Side-chain replacements in a nanobody against a Mycolicibacterium DUF3060 protein

The target is a DUF3060 domain-containing protein from Mycolicibacterium: MAAAGVIALPLALTVGMPGAAAKNGDTHVTGQGIEQTLDCNNSTLFVNGTDIHVNALGTCWAVTVQGSSNVVVADNVINDITVYGYDQTVFYKNGDPLLVDRGRELQMTNQIARVPA

The starting nanobody, numbered sequentially along its chain, is: DVQLQESGGGLVQAGGSLRLSCAASGSISRFYIMGWWRQAPGKEREFVARILFDGRTRLADSVKGRFTISIDSAENTLALQMNRLKPEDTAVYYCFAMSSSTYWGQGTQVTVSS

The two are predicted to dock like this:
């Protein structure tokens, strides 16, 4: 006598998507010795170069900084702040992003810090 | 609103020194970045130096060893000490500051004669 235990396995589906903000493409600032004020407009901000200074207004989905001696001041960052290279600084006023400093394992000096609005 | 005013420019012989100052309306401790840019006629604006509100400084390679950037807390001013000036340093020098917005001064002329 075979007892077939039918267990309706719950679908291993995620419950409805969290209310994640929609990413709005990418914003790039690339070069040397640039000062720029921009509206992030929910994009990912990529800064690549040397001595770039960005005042990133509004909301950035994420901020990624590569190179050396760049400074980003961001109003609000949602997902992550990721820094590669040396002597990089990202100040952010609001948000709870994941902070990733890829120079830390190499004992490079970078700083990601929340600052007063 | 923020107003920035540069002073200290002028004519100086090569090898000489000048000290630029930038006064801000209100406390300069409110800025995340303050600094100096310069523009010679017919050229793009060029980064010179900046200081962060935590005190870290950076100077462009073309001026390292000759220029120093600092905050004068007693006078509530940003300063740029320029030593061993060269004719190539001739430009209008602009103070900038970054807080909720980015602010620029009107500029001060520095002319270095050979």
């Amino acid at each position: 006598m075979a007892a077939a235990g039918v267990i309706a396995l719950p679908l291993a589906l995620t419950v409805g998507m969290p209310g994640a903000a929609a990413k709005n493409g990418d914003t790039h600032v690339t070069g040397q010795g640039i000062e720029q004020t921009l509206d992030c407009n929910n994009s990912t901000l990529f800064v690549n170069g040397t001595d770039i200074h960005v005042n990133a207004l509004g909301t950035c989905w994420a901020v990624t900084v590569q190179g050396s001696s760049n400074v980003v001041v961001a109003d609000n960052v949602i997902n992550d702040i990721t820094v590669y290279g040396y002597d990089q600084t990202v100040f952010y006023k609001n948000g709870d992003p994941l902070l990733v400093d890829r120079g830390r394992e190499l004992q490079m000096t970078n700083q990601i810090a929340r600052v007063p609005a | 609103d923020v107003q920035l005013q540069e002073s200290g420019g002028g004519l100086v012989q090569a090898g000489g020194s000048l000290r630029l100052s930038c006064a801000a309306s209100g406390s300069i401790s409110r800025f995340y970045i303050m600094g100096w840019w310069r523009q010679a006629p017919g050229k793009e604006r060029e980064f010179v130096a900046r200081i962060l509100f935590d005190g870290r400084t950076r100077l462009a390679d073309s001026v390292k060893g000759r220029f120093t950037i600092s905050i004068d807390s007693a006078e509530n001013t940003l300063a740029l000490q320029m030593n061993r000036l060269k004719p190539e340093d001739t430009a209008v020098y602009y103070c900038f500051a970054m807080s909720s917005s980015t602010y620029w001064g009107q500029g001060t002329q520095v002319t270095v004669s050979s």

All structures and effects described here are computed predictions, and none has been tested by experiment.

1. Relative to the starting design, Ser100 to Trp in the binder's CDR3 is predicted to strongly disfavor complex formation. Ser100 only grazes target Asn55, Leu57 and Lys93, and with Trp the binder has no reliable placement. The bulky indole may not fit at this edge of the interface. The starting design remains the running best.

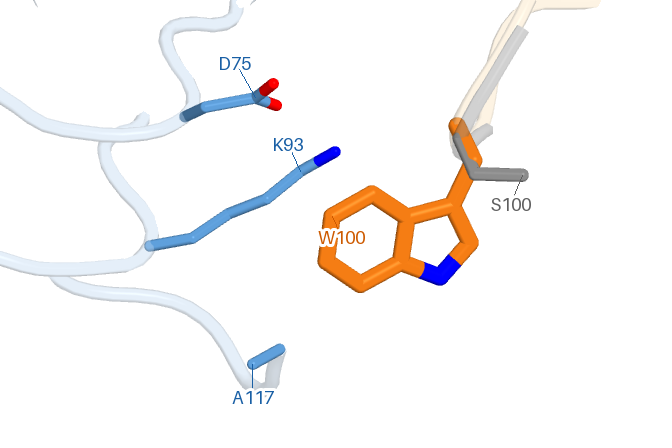
Ser100 to Trp near target Asp75, Lys93 and Ala117, with the old side chain gray, the new one orange and target residues blue. The close-ups each come from a single predicted structure, whose polar contacts are dashed; a bond that most other predictions lack is treated as absent in the text.

2. Per the model, combining Ile33 to Val in CDR1 with Arg50 to Trp and Phe53 to His in CDR2 probably impairs recognition severely. In the running best, Ile33 packs against target His53, Val71 and Val73, Arg50 against target His53, and Phe53 against target Phe91 and Val115. The variant has no dependable pose, so the loss cannot be traced to one replacement. All three are dropped.

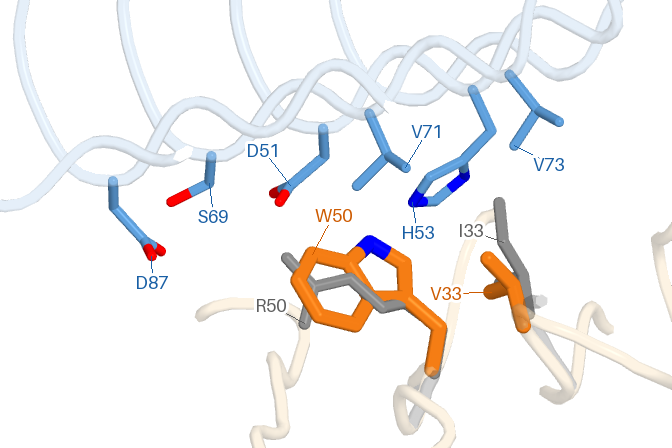
Arg50 to Trp and Ile33 to Val, laid onto the earlier pose, near target Asp51, His53, Val71 and Val73.

3. Should the binder carry Asp54 to Ser in CDR2 and Met98 to Pro in CDR3, its predicted affinity falls sharply. Met98 lies against target Val54, Asn55 and Val73, whereas Pro reaches only Asn55. Position 54 makes little contact either way, but nearby Arg56 loses its hydrogen bonds to target Thr89 and Gln111. Proline's short reach and rigid backbone may contribute, although its effect is not isolated. Neither replacement is kept.

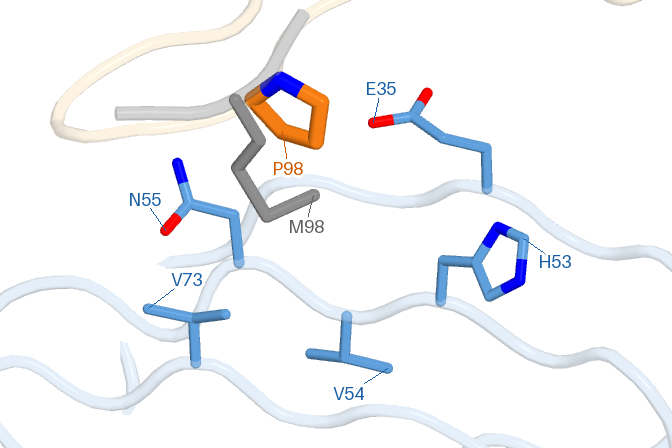
Met98 to Pro near target Val54, Asn55 and Val73.

4. The complex with a binder bearing Tyr32 to Asp, Arg56 to Ile and Ser100 to Met, one in each CDR, is predicted to be far looser than with the running best. Tyr32 rests on target Val73, Phe91, Lys93 and Val115 and hydrogen-bonds to the backbone of target Pro116. A small carboxylate is a poor substitute on this largely nonpolar patch. Arg56's hydrogen bonds are also forfeited, however, and no convincing pose emerges to separate the causes. The set is discarded.

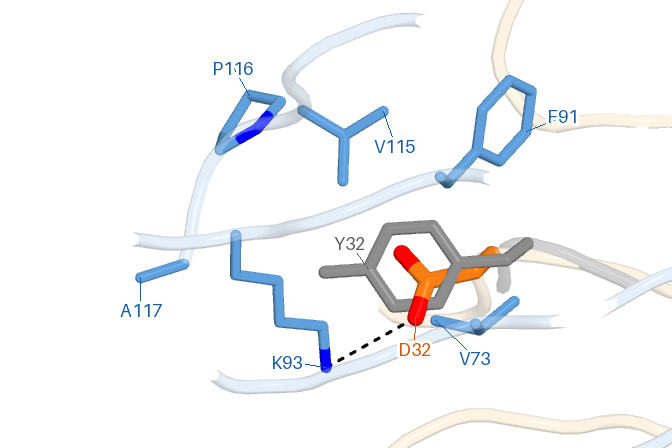
Tyr32 to Asp near target Val73, Phe91, Lys93, Val115 and Pro116.

5. With Arg50 to Phe and Phe53 to Asn in the binder, interaction with the target is expected to be strongly disfavored. The pair removes a cationic side chain from beside target His53 and a hydrophobic ring from target Phe91 and Val115. As in design 2, making position 50 aromatic and position 53 more polar leaves the pose unresolved, and either change could be responsible. The running best is unchanged.

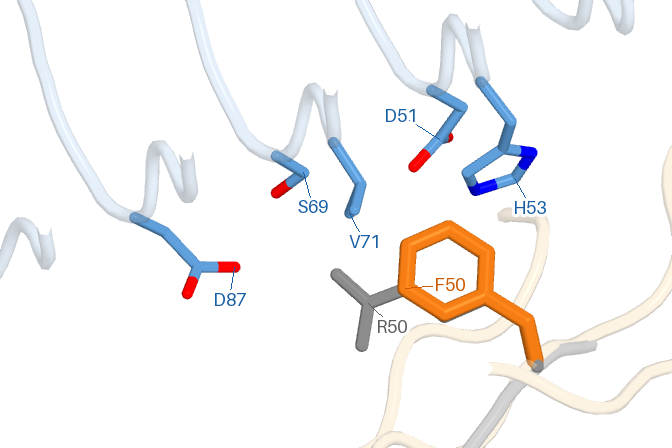
Arg50 to Phe, laid onto the earlier pose, near target Asp51, His53, Val71 and Asp87.

6. One would expect the Arg58 to His variant to bind the target much more weakly than the running best. Arg58, in CDR2, forms a salt bridge with target Asp51 and packs against target Ser69. Histidine is shorter and mostly neutral, and the variant finds no consistent position on the target. This single replacement suggests that the ion pair helps anchor the binder, and Arg58 stays.

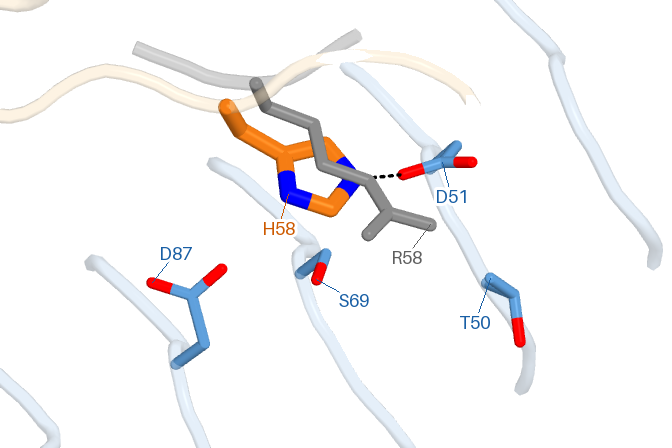
Arg58 to His near target Thr50, Asp51, Ser69 and Asp87.

7. Relative to the running best, Leu52 to Phe in CDR2 seems, by prediction, to disfavor complex formation heavily. The ring keeps leucine's contacts with target Val71 and Thr89 and adds target Phe91, while Arg50 gains a salt bridge to target Asp51. Elsewhere, the binder's Tyr32, Ile33 and Phe47 lose packing against target Lys93, Val73 and His53, respectively. The larger side chain may shift the binder and disturb the wider fit. Leu52 is retained.

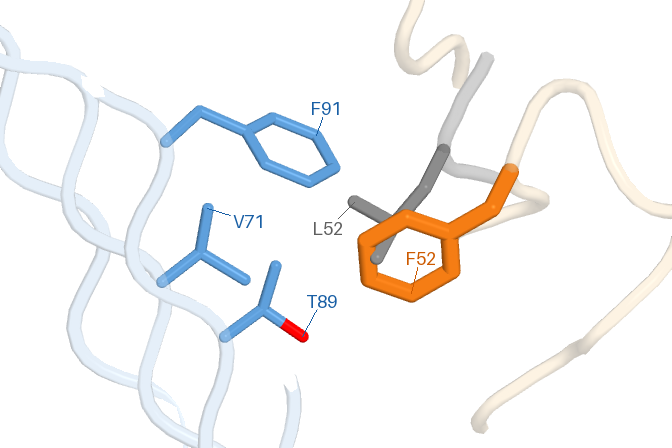
Leu52 to Phe near target Val71, Thr89 and Phe91.

8. Per the model, Asp54 to Asn in the binder probably enhances recognition of the target. Asp54 merely brushes target Phe91 and Gln111, whereas the neutral amide, which can donate as well as accept, hydrogen-bonds to Gln111. Arg56 trades its hydrogen bonds to target Thr89 and Gln111 for one to the backbone of target Thr109, and both Arg50 and Arg56 form salt bridges with target Asp87. Removing a negative charge may free these arginines to engage the target. This design becomes the running best.

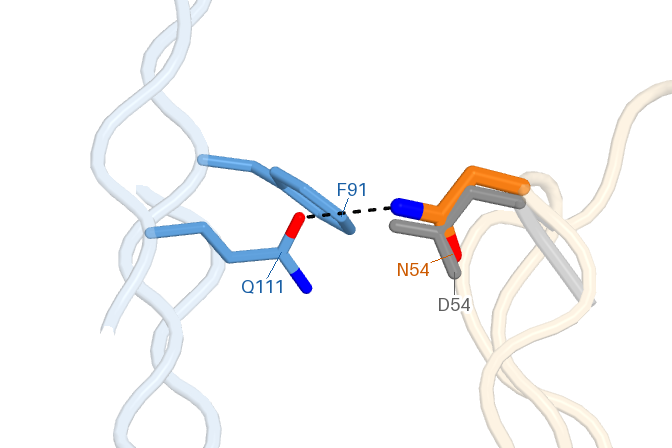
Asp54 to Asn near target Phe91 and Gln111.

9. Should the binder carry Ile33 to Val alone, its predicted affinity rises. Valine only skims target His53, Val71 and Val73, against which isoleucine packs, so local contact does not explain the gain. The smaller residue may let the binder settle differently: the backbones of Ser99 and Ser101 now hydrogen-bond to target Lys93 and Asn55, respectively, and Arg50 packs on target Val71 while leaving Asp87. This replacement is therefore unlikely to explain the loss in design 2 by itself. Val33 joins Asn54 in the running best.

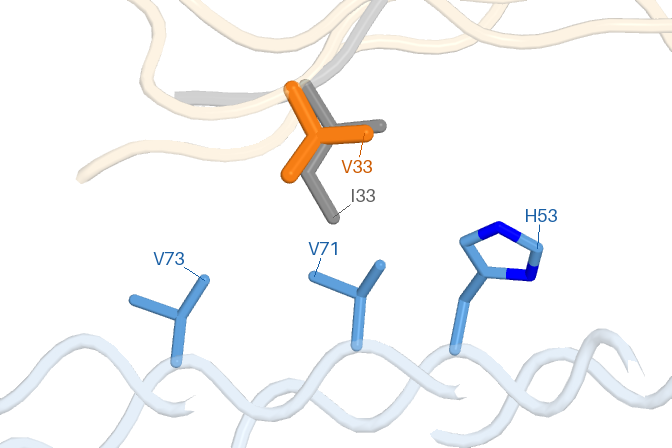
Ile33 to Val near target His53, Val71 and Val73.

10. The complex with a binder bearing Ser99 to Ala and Ser100 to Asp in CDR3 is predicted to be tighter than with the running best. Ala99 keeps the backbone hydrogen bond to target Lys93 and adds one to target Asn55. Asp100, like serine, has only marginal contact with target Leu57 and Lys93. Its charge may complement the lysine, but no salt bridge appears, and neither replacement can be credited alone. Both are carried forward.

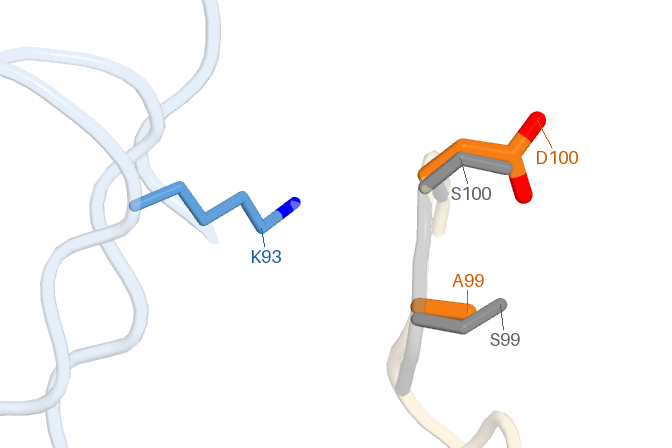
Ser99 to Ala and Ser100 to Asp near target Lys93.

11. With Arg50 to Lys, Leu52 to His and Arg58 to Lys together in CDR2, interaction is expected to be greatly disfavored. The lysines preserve charge but lack the flat guanidinium groups that meet target His53 and Asp51. Histidine brings polarity to the site where Leu52 now packs against target Val71, Thr89 and Phe91. The variant's placement is too uncertain to show which change matters most, and none is adopted.

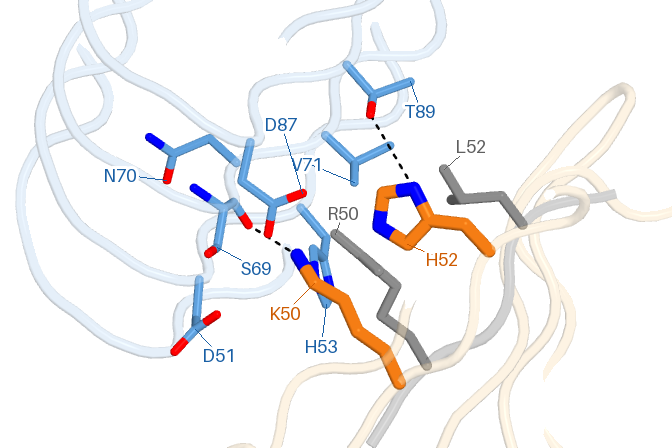
Arg50 to Lys and Leu52 to His near target Asp51, His53, Val71 and Thr89.

12. One would expect the variant with Met98 to His and Thr102 to Arg in CDR3 to bind far more weakly than the running best. His98 hydrogen-bonds to target His53 and Asn55 but gives up methionine's packing on target Val54. Arg102 forms a salt bridge with target Glu35 and keeps threonine's hydrogen bond to target Thr37, though not that to Asn55. Meanwhile Tyr32 loses its packing on target Val73 and Lys93. The new polar contacts apparently do not repay the disturbed packing, and the pair is rejected.

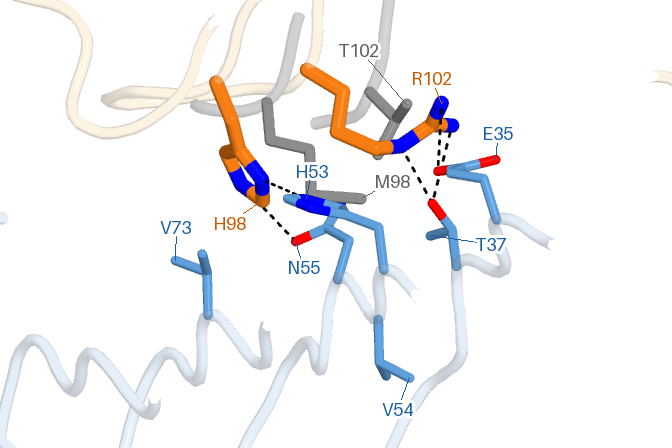
Met98 to His and Thr102 to Arg near target Glu35, Thr37, His53, Val54 and Asn55.

13. Relative to the running best, Leu52 to Asn in the binder is predicted to disfavor complex formation strongly. Asparagine loses target Val71 and scarcely reaches target Thr89, Phe91 and Gln111. Arg50 gains polar contacts with target Asp51, His53 and Ser69, but Met98 comes away from target Val54. Taken with design 7, this suggests that position 52 needs both the hydrophobicity and the size of leucine, which stays.

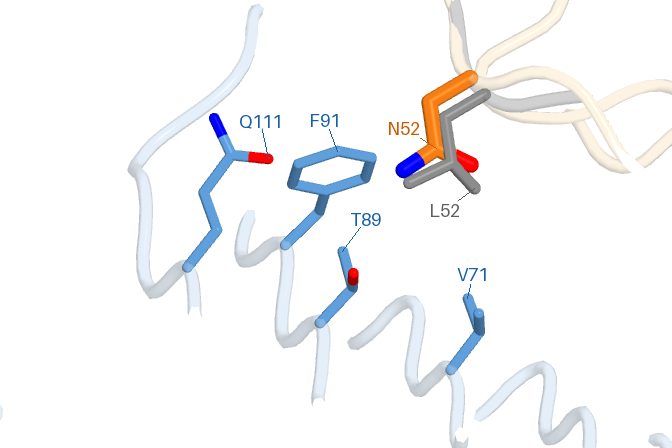
Leu52 to Asn near target Val71, Thr89, Phe91 and Gln111.

14. Per the model, combining Met34 to Ile in CDR1, Phe53 to Ile in CDR2 and Phe96 to Met in CDR3 probably enhances recognition. Position 34 has no lasting target contact before or after. Ile53 keeps a hydrophobic contact with target Phe91 but loses Val115, and Met96 largely gives up phenylalanine's packing on target Glu35 and His53. Elsewhere, the framework residue Phe47 gains a backbone-to-backbone hydrogen bond with target Gly33, and Arg50 hydrogen-bonds to target His53. The gain may be indirect and cannot be assigned to one replacement. All three enter the running best.

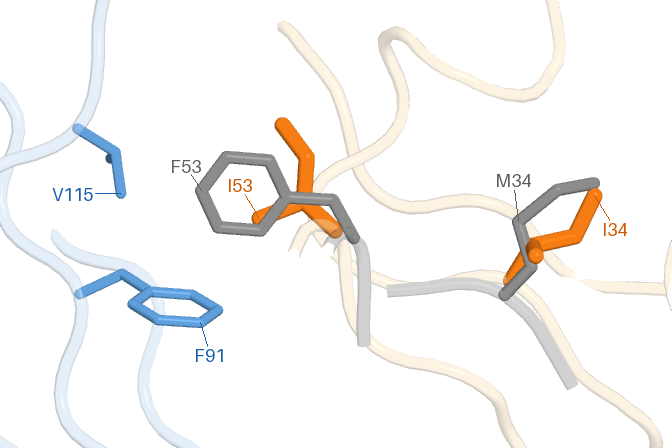
Phe53 to Ile and Met34 to Ile, shown with target Phe91 and Val115.

15. Should the binder carry Arg30 to His in CDR1 and Arg56 to Ile in CDR2, its predicted affinity holds roughly steady. Neither residue at position 30 engages the target consistently. Ile56 loses the salt bridge to target Asp87 and the hydrogen bond to the target Thr109 backbone, and only grazes target Gln111. Those polar contacts appear to contribute little, perhaps because water competes for them. The running best stands.

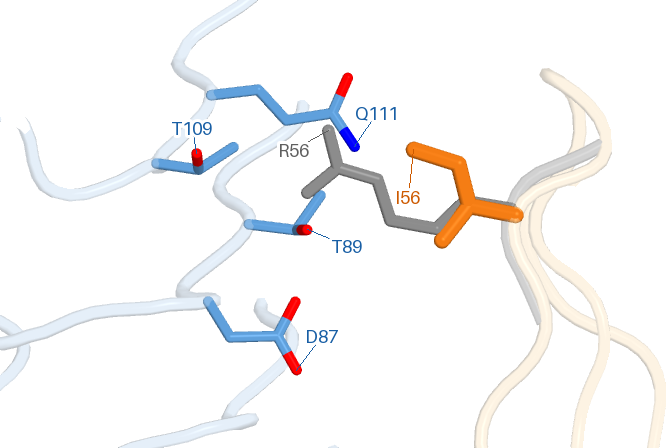
Arg56 to Ile near target Asp87, Thr89, Thr109 and Gln111.

16. The complex with a binder bearing Tyr32 to Trp, Val33 to Thr and Leu52 to Pro is predicted to be much looser than with the running best. The replacements enlarge the ring on target Val73, Lys93 and Val115, put a hydroxyl near target Val71, and remove leucine's reach toward target Thr89 and Phe91. Proline may also distort CDR2. No credible pose remains to distinguish these effects, and the set is dropped.

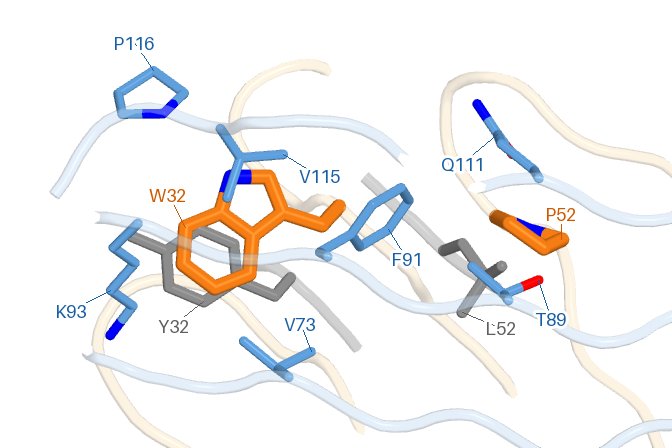
Tyr32 to Trp and Leu52 to Pro near target Val73, Thr89, Phe91, Lys93 and Val115.

17. With Arg56 to Leu in the binder, interaction with the target is expected to be essentially unaffected. Leucine makes only glancing contact with target Asp87 and Gln111, in place of arginine's salt bridge and hydrogen bond. This single replacement supports the inference from design 15 that those bonds are dispensable, unlike the salt bridge of Arg58. Without a gain, Arg56 stays.

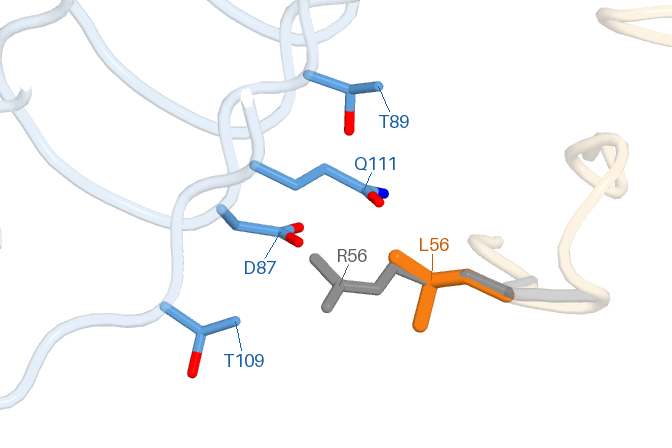
Arg56 to Leu near target Asp87, Thr89, Thr109 and Gln111.

18. One would expect the variant with Arg30 to Lys and Tyr32 to Phe in CDR1 to bind more weakly than the running best. Position 30 still makes no steady contact. Phe32 preserves the packing on target Val73, Lys93 and Val115 but lacks the hydroxyl, and the hydrogen bond to the target Pro116 backbone disappears. That bond is the likelier cause, although the two replacements are not tested separately. Neither is kept.

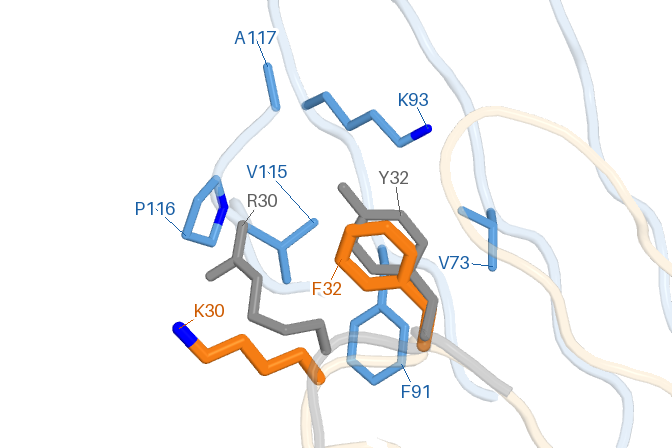
Tyr32 to Phe and Arg30 to Lys, shown with target Val73, Lys93, Val115 and Pro116.

19. Relative to the running best, the combination of Leu52 to Ile, Arg56 to Phe and Asp100 to Pro is predicted to disfavor complex formation greatly. Ile52 retains target Thr89 but loses Val71 and Phe91, and Phe56 hardly reaches target Asp87. Pro100 packs against target Lys93, yet the flanking Ala99 and Ser101 lose their backbone hydrogen bonds to target Lys93 and Asn55. Altered branching at position 52 and a constrained CDR3 could both contribute. The running best is unchanged.

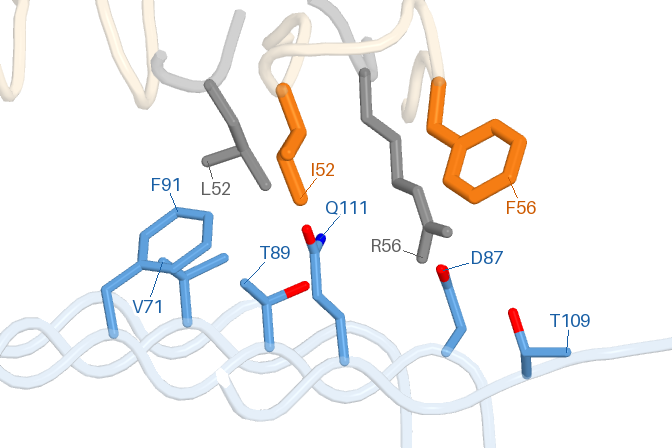
Leu52 to Ile and Arg56 to Phe near target Val71, Asp87, Thr89 and Phe91.

The best design overall is design 14, which is predicted to bind far better than the starting nanobody and has a confidently modelled interface. It carries Ile33 to Val, Met34 to Ile, Phe53 to Ile, Asp54 to Asn, Phe96 to Met, Ser99 to Ala and Ser100 to Asp.

Its sequence is: DVQLQESGGGLVQAGGSLRLSCAASGSISRFYVIGWWRQAPGKEREFVARILINGRTRLADSVKGRFTISIDSAENTLALQMNRLKPEDTAVYYCMAMADSTYWGQGTQVTVSS

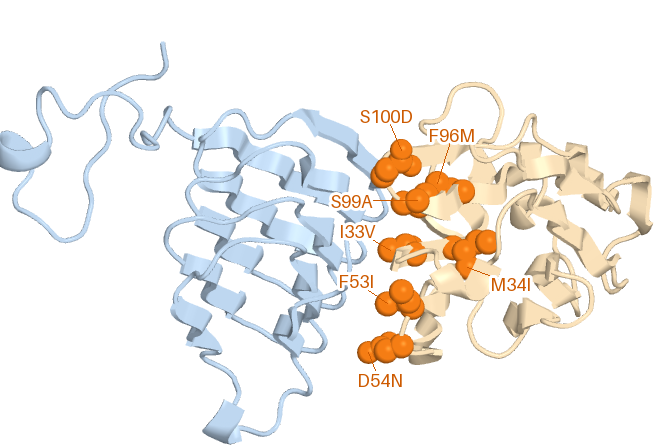
The whole final complex, with the target pale blue, the binder pale orange and side chains that differ from the start as orange spheres.

The predictions favor a binder that covers the target's nonpolar strand surface with closely fitted side chains. Leu52 suits target Val71, Thr89 and Phe91, and every design that replaces it fares far worse. Tyr32 supplies a ring for target Val73, Lys93 and Val115 and a hydrogen bond to the target Pro116 backbone. Position 33 does better with Val than Ile, and the best design has hydrophobic Ile53 on target Phe91 and flexible Met98 across target His53, Val54 and Asn55. Framework residues Trp37, Phe47 and Trp104 extend the interface over target Gly33, Glu35, Asp51 and His53.

Among polar contacts, the predictions favor Arg58 paired with target Asp51 and a neutral amide at position 54 facing target Gln111. The best design also keeps Arg50 on target His53, Thr102 on target Thr37 and Asn55, and CDR3 backbone hydrogen bonds to target Asn55 and Lys93. Position 56 tolerates aliphatic residues. The clearest changes to avoid are Trp at position 100, His at 58, and Phe or Asn at 52. Prolines at these contact loops and replacements of Arg50 also accompany large predicted losses, though only in combination with other changes.